Designing a minibinder against bacterial 2-iminobutanoate/2-iminopropanoate deaminase

Target sequence: MVGWNNEVTFESDDFVDQVRRALQNIVTLLAEAGGRPEHLVRLVWYVTDREEYLRSQEALGRAYREVIGRHYPAMSVVEVKGLVEPGAKVEIEATAVIPDGDERPGREHRRGRREGGK

Starting minibinder: GIIITIRPRVSKNGVTASIRVYREKPSLAEMERLAAELRKQFPNLGVEPYDRDGDDPERPLPELSPDAGYIVLEEGSLDDLKAALAEFRKN

Backbone model:
């Protein structure tokens, strides 16, 4: 029996990996709602180990830029004694505001006006 | 517009999230109709509709907009959550 065991049982315990996955999941779900990273207005990071967060800042910065890009909404980082999910070192809560017609400043007469793209 | 709050979780059984999605001034009937459609399409997804005034005084309402109605999505797989959000955006 090969291969199956490797895919089913592994879950990353690495802090930066958990952050990267959380940010990616946020971007993925935000995109389904019609949003982009520049629509983010707030992030709250709940971490279980403040020192690990502080030691990891260079790697976190790289992961953040890879996933979110160069958009930096207001952020809070809060140390908590634990998270409900077993093995979780971090959870990130994101809030975004997606305006109607986010490609334009306002939406007036959609039927009578066409916006071709970028 | 839309205000959305997303908090993903990663467990040994996969990825899920708690999501709150707010729209300005939807009727409760519209939110109930949408929730019923989403439950039918995604039977493993938790879907609960609310209006701003709330019919459940024991559950706190968000303070983001006095006129917002909203739907809470949770407990589903990432794939189900993505598809539900795409459906929510269309309506």
């Amino acid at each position: 029996m090969v291969g199956w065991n490797n895919e089913v049982t592994f879950e990353s315990d690495d802090f930066v990996d958990q952050v990267r996955r959380a940010l990616q999941n946020i971007v993925t779900l935000l995109a389904e709602a019609g949003g982009r990273p520049e629509h983010l207005v707030r992030l709250v990071w709940y971490v279980t180990d403040r020192e690990e967060y502080l030691r990891s800042q260079e790697a976190l910065g790289r992961a953040y830029r890879e996933v979110i890009g160069r958009h930096y909404p207001a952020m809070s980082v809060v140390e908590v004694k634990g998270l409900v999910e077993p093995g979780a070192k971090v959870e990130i809560e994101a809030t975004a505001v997606i305006p109607d017609g986010d490609e334009r400043p306002g939406r007036e007469h959609r039927r009578g006006r066409r916006e071709g793209g970028k | 517009g839309i205000i959305i709050t997303i908090r993903p979780r990663v467990s040994k059984n996969g990825v899920t999230a708690s999501i709150r999605v707010y729209r300005e001034k939807p009727s409760l009937a519209e939110m109930e109709r949408l929730a019923a459609e989403l439950r039918k399409q995604f039977p493993n997804l938790g879907v609960e509709p609310y209006d701003r005034d709330g019919d459940d005084p024991e559950r706190p309402l968000p303070e983001l907009s006095p006129d917002a109605g909203y739907i809470v999505l949770e407990e589903g797989s990432l794939d189900d959550l993505k598809a539900a959000l795409a459906e929510f955006r269309k309506n």

All structures and binding outcomes here were predicted by computation, with no affinity measurements behind them.

1. With the starting design as the current lead, the binder replacements Gly1Met, Ile3Leu and Val10Leu were predicted to make binding much weaker. In the lead, the Gly1 backbone hydrogen-bonded to target Asp100, Ile3 in the first strand grazed target residues 95 to 97, and loop residue Val10 rested on target Arg21. The mutant could not be placed reliably on the target, leaving no contacts to explain the loss.

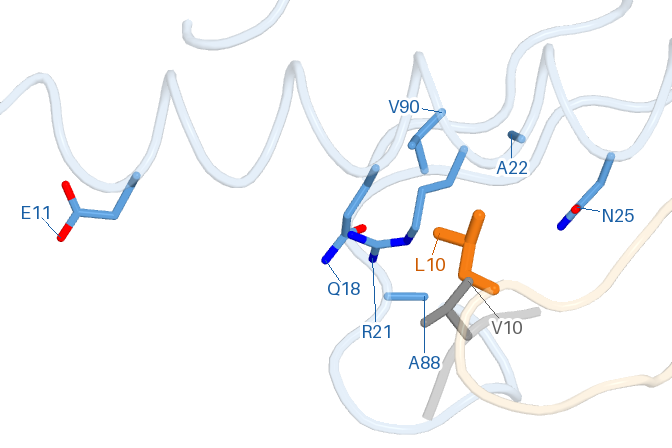
Binder Val10Leu near target Gln18, Arg21, Ala22 and Asn25, with the old side chain gray, the new one orange and target residues blue. Only one of the repeated predictions is pictured each time, with dashes for its possible hydrogen bonds; the discussion ignores those that don't recur across predictions.

2. Ile4Glu with Ala86Val gave a far poorer predicted binder, with no dependable bound structure. Binder Ile4 had paired its backbone with target Ala96 and packed against that residue, while Ala86 in the second helix only brushed target Glu32. Putting a charge against a nonpolar surface was a plausible cost, although the replacements were not separated.

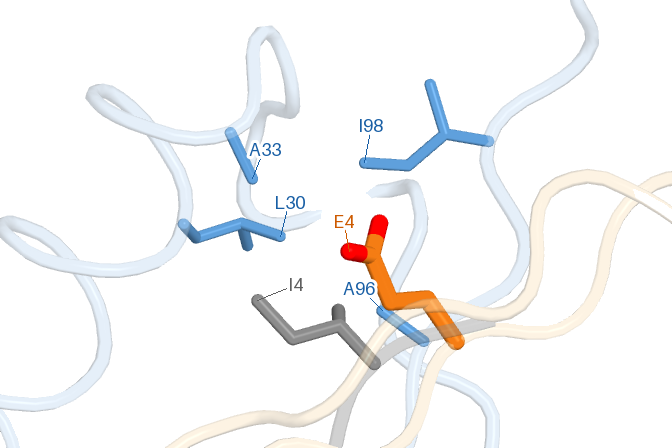
Binder Ile4Glu beside target Leu30, Ala33, Ala96 and Ile98.

3. Computed binding fell sharply with Ile4Tyr, Arg7Val and Arg9His, all in the binder's first strand. Tyr4 kept the backbone bond to target Ala96 and packed against target Ala33 and Ile98, but binder Ile2 lost its packing on Ile98, and Gly1 its bond to target Asp100. Val7 still touched target Glu93 but gave up arginine's salt bridge to Glu91 and its contact with Tyr46. His9 hydrogen-bonded to target Glu91, where Arg9 had packed, and touched Glu85. The new contacts apparently could not repay the lost charge pair and the loosened strand end.

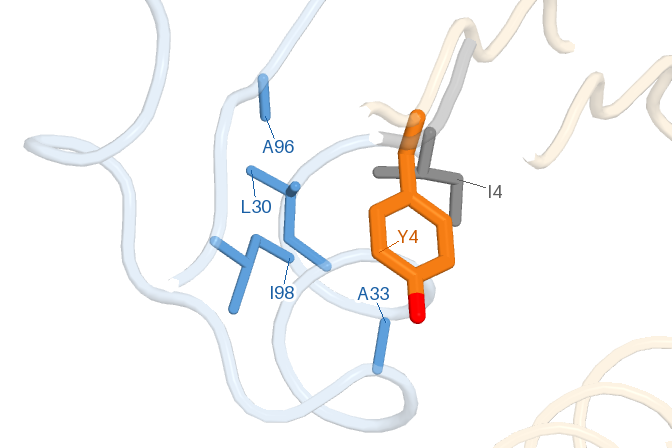
Binder Ile4Tyr beside target Leu30, Ala33, Ala96 and Ile98.

4. Asn44Gly and Glu63Gly left predicted binding about the same. Both lay in binder loops and made no lasting target contact before or after. Binder Arg9 gained a salt bridge to target Glu91 without evident benefit, and the starting design remained the current lead.

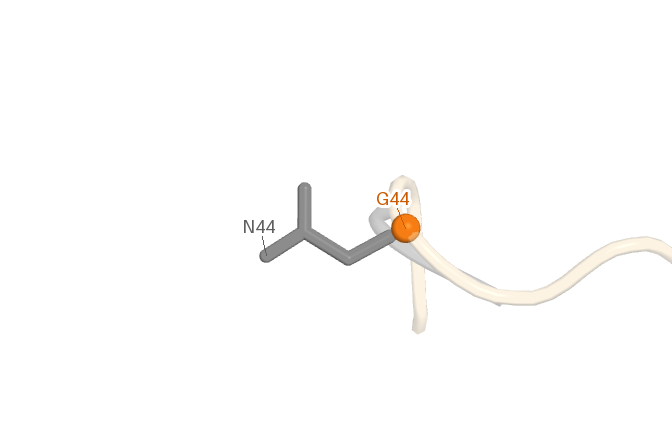
Binder Asn44Gly, with no target residue close enough to draw.

5. The mutant carrying Leu85Phe and Ala86Val was predicted to bind much more weakly. From the binder's second helix, Leu85 had packed against target Leu29 and Glu32, whereas Phe85 lay against Glu32 and Ala33. Val86, like alanine, only skimmed Glu32. Binder Arg89 gained a hydrogen bond to the Glu32 backbone, while Ile2 lost its packing on target Ile98. The rigid ring may have fitted less well than leucine, though a cost from valine, which is less suited to helices, remained possible.

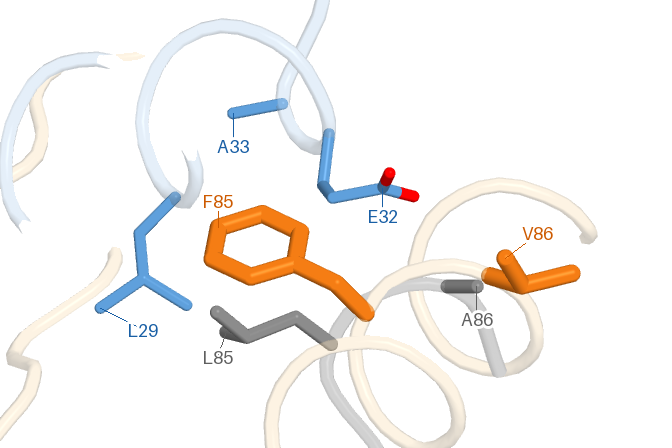
Binder Leu85Phe and Ala86Val facing target Leu29, Glu32 and Ala33.

6. Together, Arg9Gln and Leu81Arg were expected to reduce affinity greatly, and no reliable complex emerged. Binder Arg9 had lain against target Glu91, and Leu81 in the second helix had lightly touched target Leu29. Removing a positive charge beside a glutamate or adding one near a leucine could each have hurt.

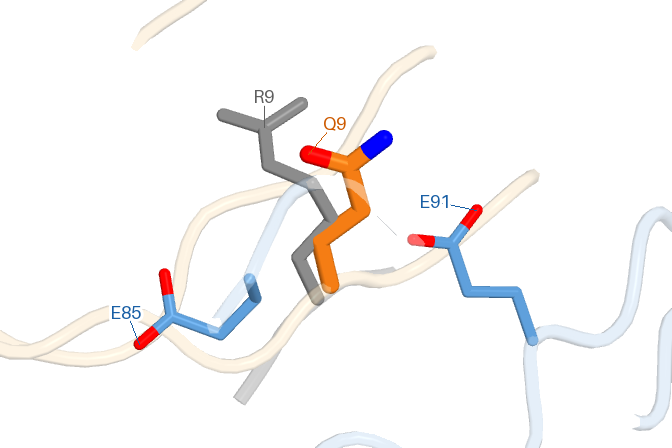
Binder Arg9Gln near target Glu85 and Glu91.

7. Ile6Thr and Arg89Asn sent computed binding far down. Binder Ile6 had reached from the first strand to target Ile26, Leu29 and Leu30. The smaller, polar threonine kept the backbone bond to target Ala94 but packed only against Leu29, and nearby binder Pro8 lost target Ala22. In the second helix, Asn89 traded arginine's packing on target Ala33 and Gly34 for a hydrogen bond to the Glu32 backbone. Binder Val15 and Leu78 picked up target Asn25 and Thr28, respectively, but poorer filling of the hydrophobic patch probably mattered more.

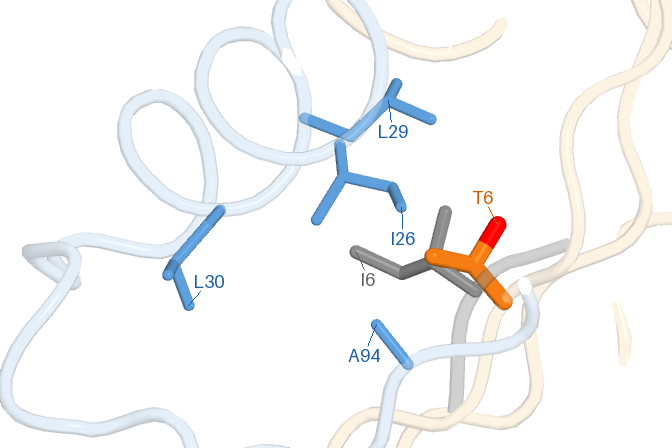
Binder Ile6Thr among target Ile26, Leu29, Leu30 and Ala94.

8. Ile3Gly combined with Pro8Arg made a much poorer predicted binder. Position 3 of the binder had little target contact either way. Pro8 had nestled against target Ala22, Asn25 and Ile26, but Arg8 instead formed a salt bridge with target Glu85, and the binder shifted. Binder Arg7 gained a salt bridge to target Glu93 but left Tyr46, while Ile6 lost target Leu30 and Arg9 lost target Glu91. Charge pairs seemed a poor exchange for close packing, and glycine may also have loosened the strand.

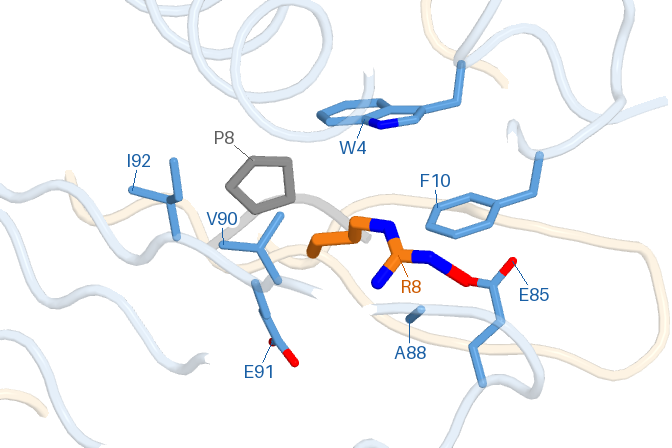
Binder Pro8Arg with target Trp4, Phe10, Glu85, Glu91 and Ile92.

9. With Pro8Leu and Leu85Tyr, the binder was predicted to bind far more weakly and had no trustworthy placement. Both original residues had packed against the same target helix, Pro8 around Ala22 and Ile26, and Leu85 at Leu29 and Glu32. As with phenylalanine earlier, an aromatic ring at binder position 85 accompanied a large loss, suggesting a poor fit without proving it.

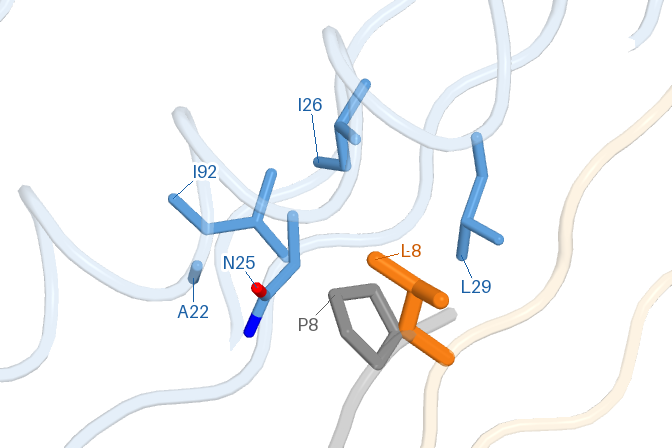
Binder Pro8Leu, laid onto the earlier design's pose, near target Ala22, Asn25, Ile26, Leu29 and Ile92.

10. Ile4Ser plus Ile19Ala was expected to reduce affinity severely, and the bound arrangement was uncertain. Binder Ile4 had packed against target Ala96, and Ile19 in the second strand against target Leu29. Both replacements removed hydrophobic bulk, which probably left too little to cover these surfaces.

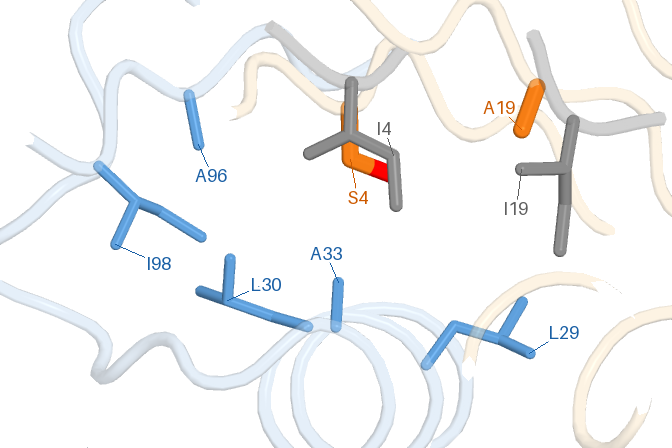
Binder Ile4Ser and Ile19Ala with target Leu29, Leu30, Ala33, Ala96 and Ile98.

11. Computed binding went down with Pro8Leu, Leu38Met and Gly54Ser. Binder positions 38, in the first helix, and 54, in a loop, stayed off the target. Leu8 kept proline's packing partners and, having the backbone NH that proline lacks, added a hydrogen bond to target Ile92. Binder Arg9 gained a salt bridge to target Glu91 and Val10 reached target Ala22, but Ile2 lost target Ile98 and Ile6 lost target Leu30. Leucine may have helped locally while unsettling the rest of the strand.

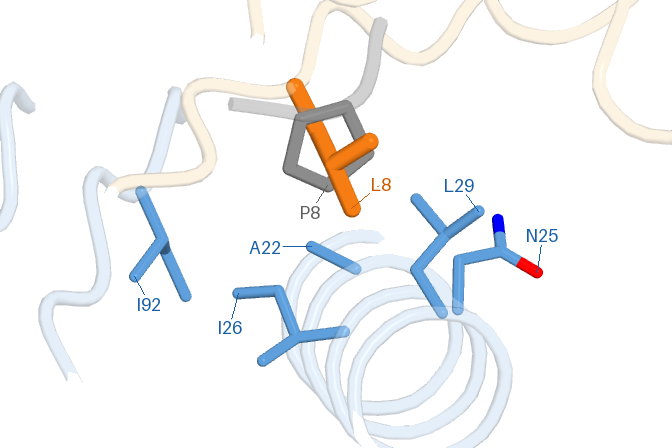
Binder Pro8Leu beside target Ala22, Asn25, Ile26, Leu29 and Ile92.

12. The Val15Asp and Lys90Arg mutant was predicted to bind more tightly and became the current lead. In a binder loop, Val15 had only grazed target Arg21 and Asn25. Asp15 formed a salt bridge with the arginine and a hydrogen bond with the asparagine. Binder Val10 gained target Ala22, the Ser11 backbone bonded to Arg21, and Leu78 reached Asn25, although Arg9 left target Glu91. Since position 90 in the second helix made no steady contact, matching a carboxylate to these polar partners was the likelier source of the gain.

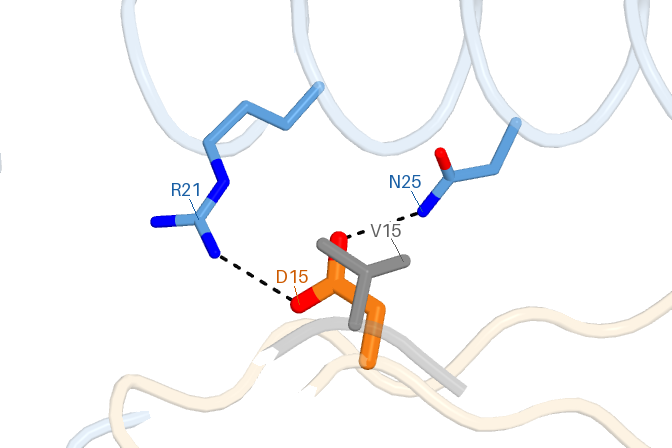
Binder Val15Asp facing target Arg21 and Asn25.

13. Adding Glu30Asp and Asn91Gln produced a better predicted binder, and both were carried forward. Neither binder position, in the first helix and at the chain's end respectively, held a target contact before or after. The contacts did not explain this gain.

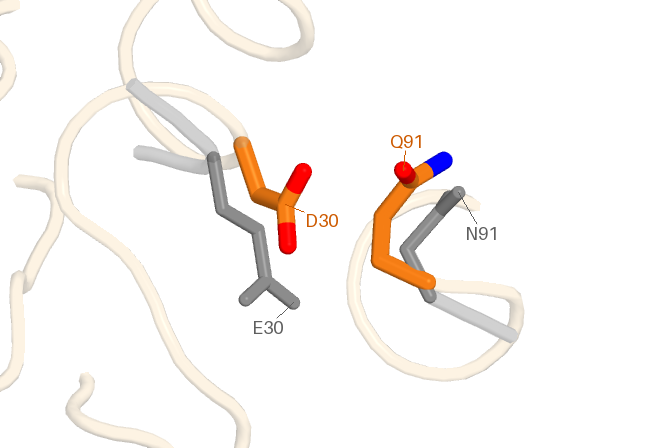
Binder Glu30Asp and Asn91Gln, with no target residue within drawing distance.

14. Asp15Val with Glu63Gly was predicted to bind more weakly than the current lead. Val15 packed against target Asn25 but could make neither of aspartate's polar bonds. Binder Val10 lost target Ala22, and Ser11 lost its hydrogen bonds to target Arg21 and Glu85, while Arg9 and Ala86 gained packing on target Glu91 and Glu32, respectively. Glu63Gly was off the interface and had appeared in a neutral mutant, so this reversal strengthened the case for Asp15.

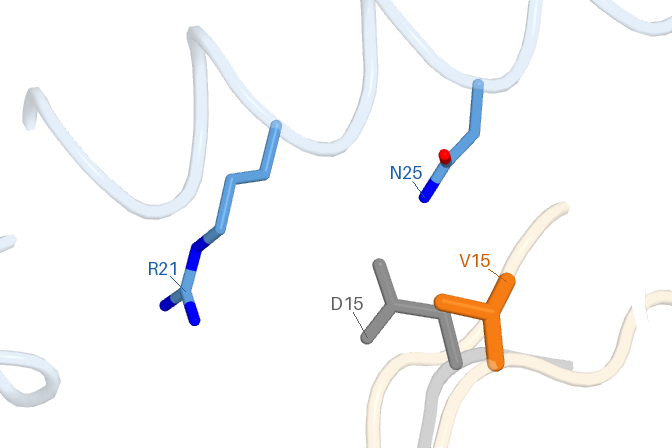
Binder Asp15Val beside target Arg21 and Asn25.

15. Computed binding went up with Val10Leu, Thr16Ser and Pro60Ser, making this mutant the current lead. Binder Leu10 packed against target Gln18, Arg21 and Ala22, as valine had, perhaps more snugly. Positions 16, in the second strand, and 60, in a loop, stayed off the target. Binder Ser11 lost packing on target Glu85, and binder Glu24 no longer lay near the like-charged target Asp100, possibly easing repulsion. No single replacement could be credited, but Leu10, also present in the first mutant, was tolerated in this setting.

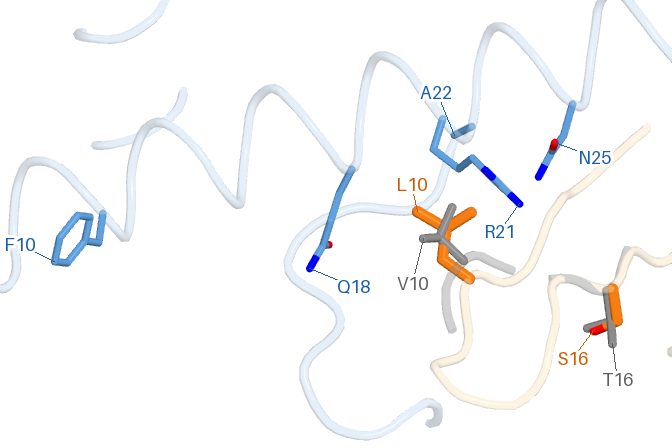
Binder Val10Leu and Thr16Ser near target Gln18, Arg21, Ala22 and Asn25.

16. Ile19Val and Pro57His were expected to reduce affinity. Binder Ile19 had packed against target Leu29, which the shorter valine scarcely reached, and binder Arg89 lost a salt bridge that the current lead made with target Glu103. Loop position 57 made no steady contact either way. As with alanine earlier, the result suggested that position 19 needed isoleucine's reach.

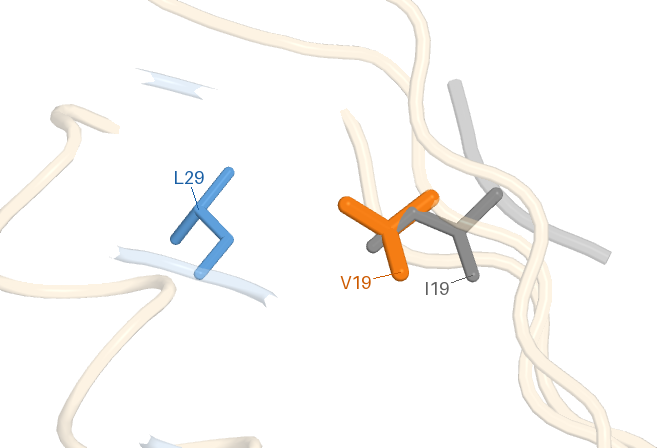
Binder Ile19Val next to target Leu29.

17. Gly1Met, Ile3Leu and Thr5Asn yielded a poorer predicted binder. Binder Met1 kept the backbone bond to target Asp100 and added packing on Val97. Leu3 packed against target Thr95 and Val97, where isoleucine had only brushed the strand. Asn5 exchanged threonine's packing on Thr95 for hydrogen bonds to it and to target Glu93, against which it also packed. Binder Arg89 again lost target Glu103, but otherwise the richer contacts did not account for the decline.

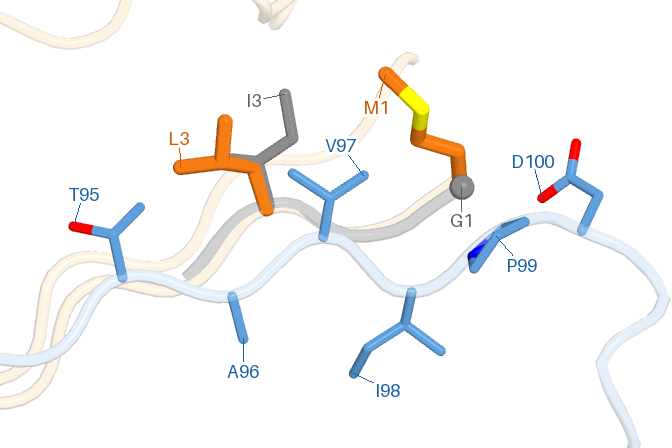
Binder Gly1Met and Ile3Leu along target Thr95 to Asp100.

The best design overall was mutant 15, which carried Val10Leu, Val15Asp, Thr16Ser, Glu30Asp, Pro60Ser, Lys90Arg and Asn91Gln. It had a confidently modelled interface and was predicted to bind much more tightly than the starting design.

Final minibinder: GIIITIRPRLSKNGDSASIRVYREKPSLADMERLAAELRKQFPNLGVEPYDRDGDDPERSLPELSPDAGYIVLEEGSLDDLKAALAEFRRQ

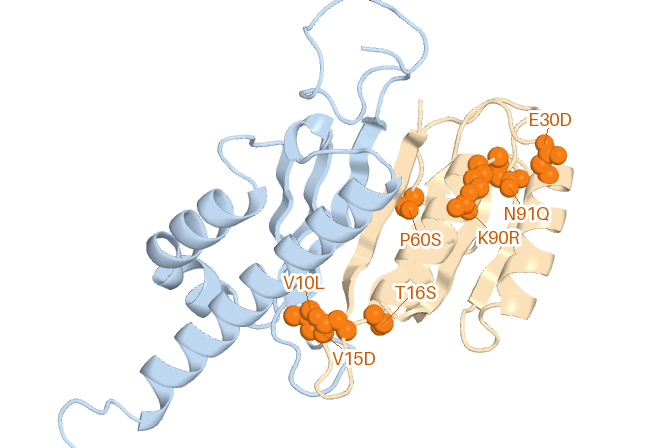
The whole final complex, with the target pale blue, the binder pale orange and side chains that differ from the start as orange spheres.

The predictions favored a binder strand paired with the target's own, with Ile2, Ile4 and Ile6 bonding through their backbones to target Ile98, Ala96 and Ala94. They also favored aliphatic side chains against the neighboring target helix: binder Ile6 at Ile26, Leu29 and Leu30, a compact Pro8 at Ala22 and Ile26, Leu10 or valine near Arg21, and Ile19 and Leu85 at Leu29. Around this core, complementary charges suited the target, with binder Arg7 at Glu91, Arg89 at Glu103 and, best supported, Asp15 at Arg21 and Asn25.

Because replacements always came in groups, the cautions were inferences. The predictions disfavored polar or aromatic residues at binder position 4, smaller ones at 6 and 19, larger ones at 8, aromatic rings at 85, and loss of the charge at 7 or 15. Extra contacts alone did not ensure tighter predicted binding, especially when existing hydrophobic packing was given up.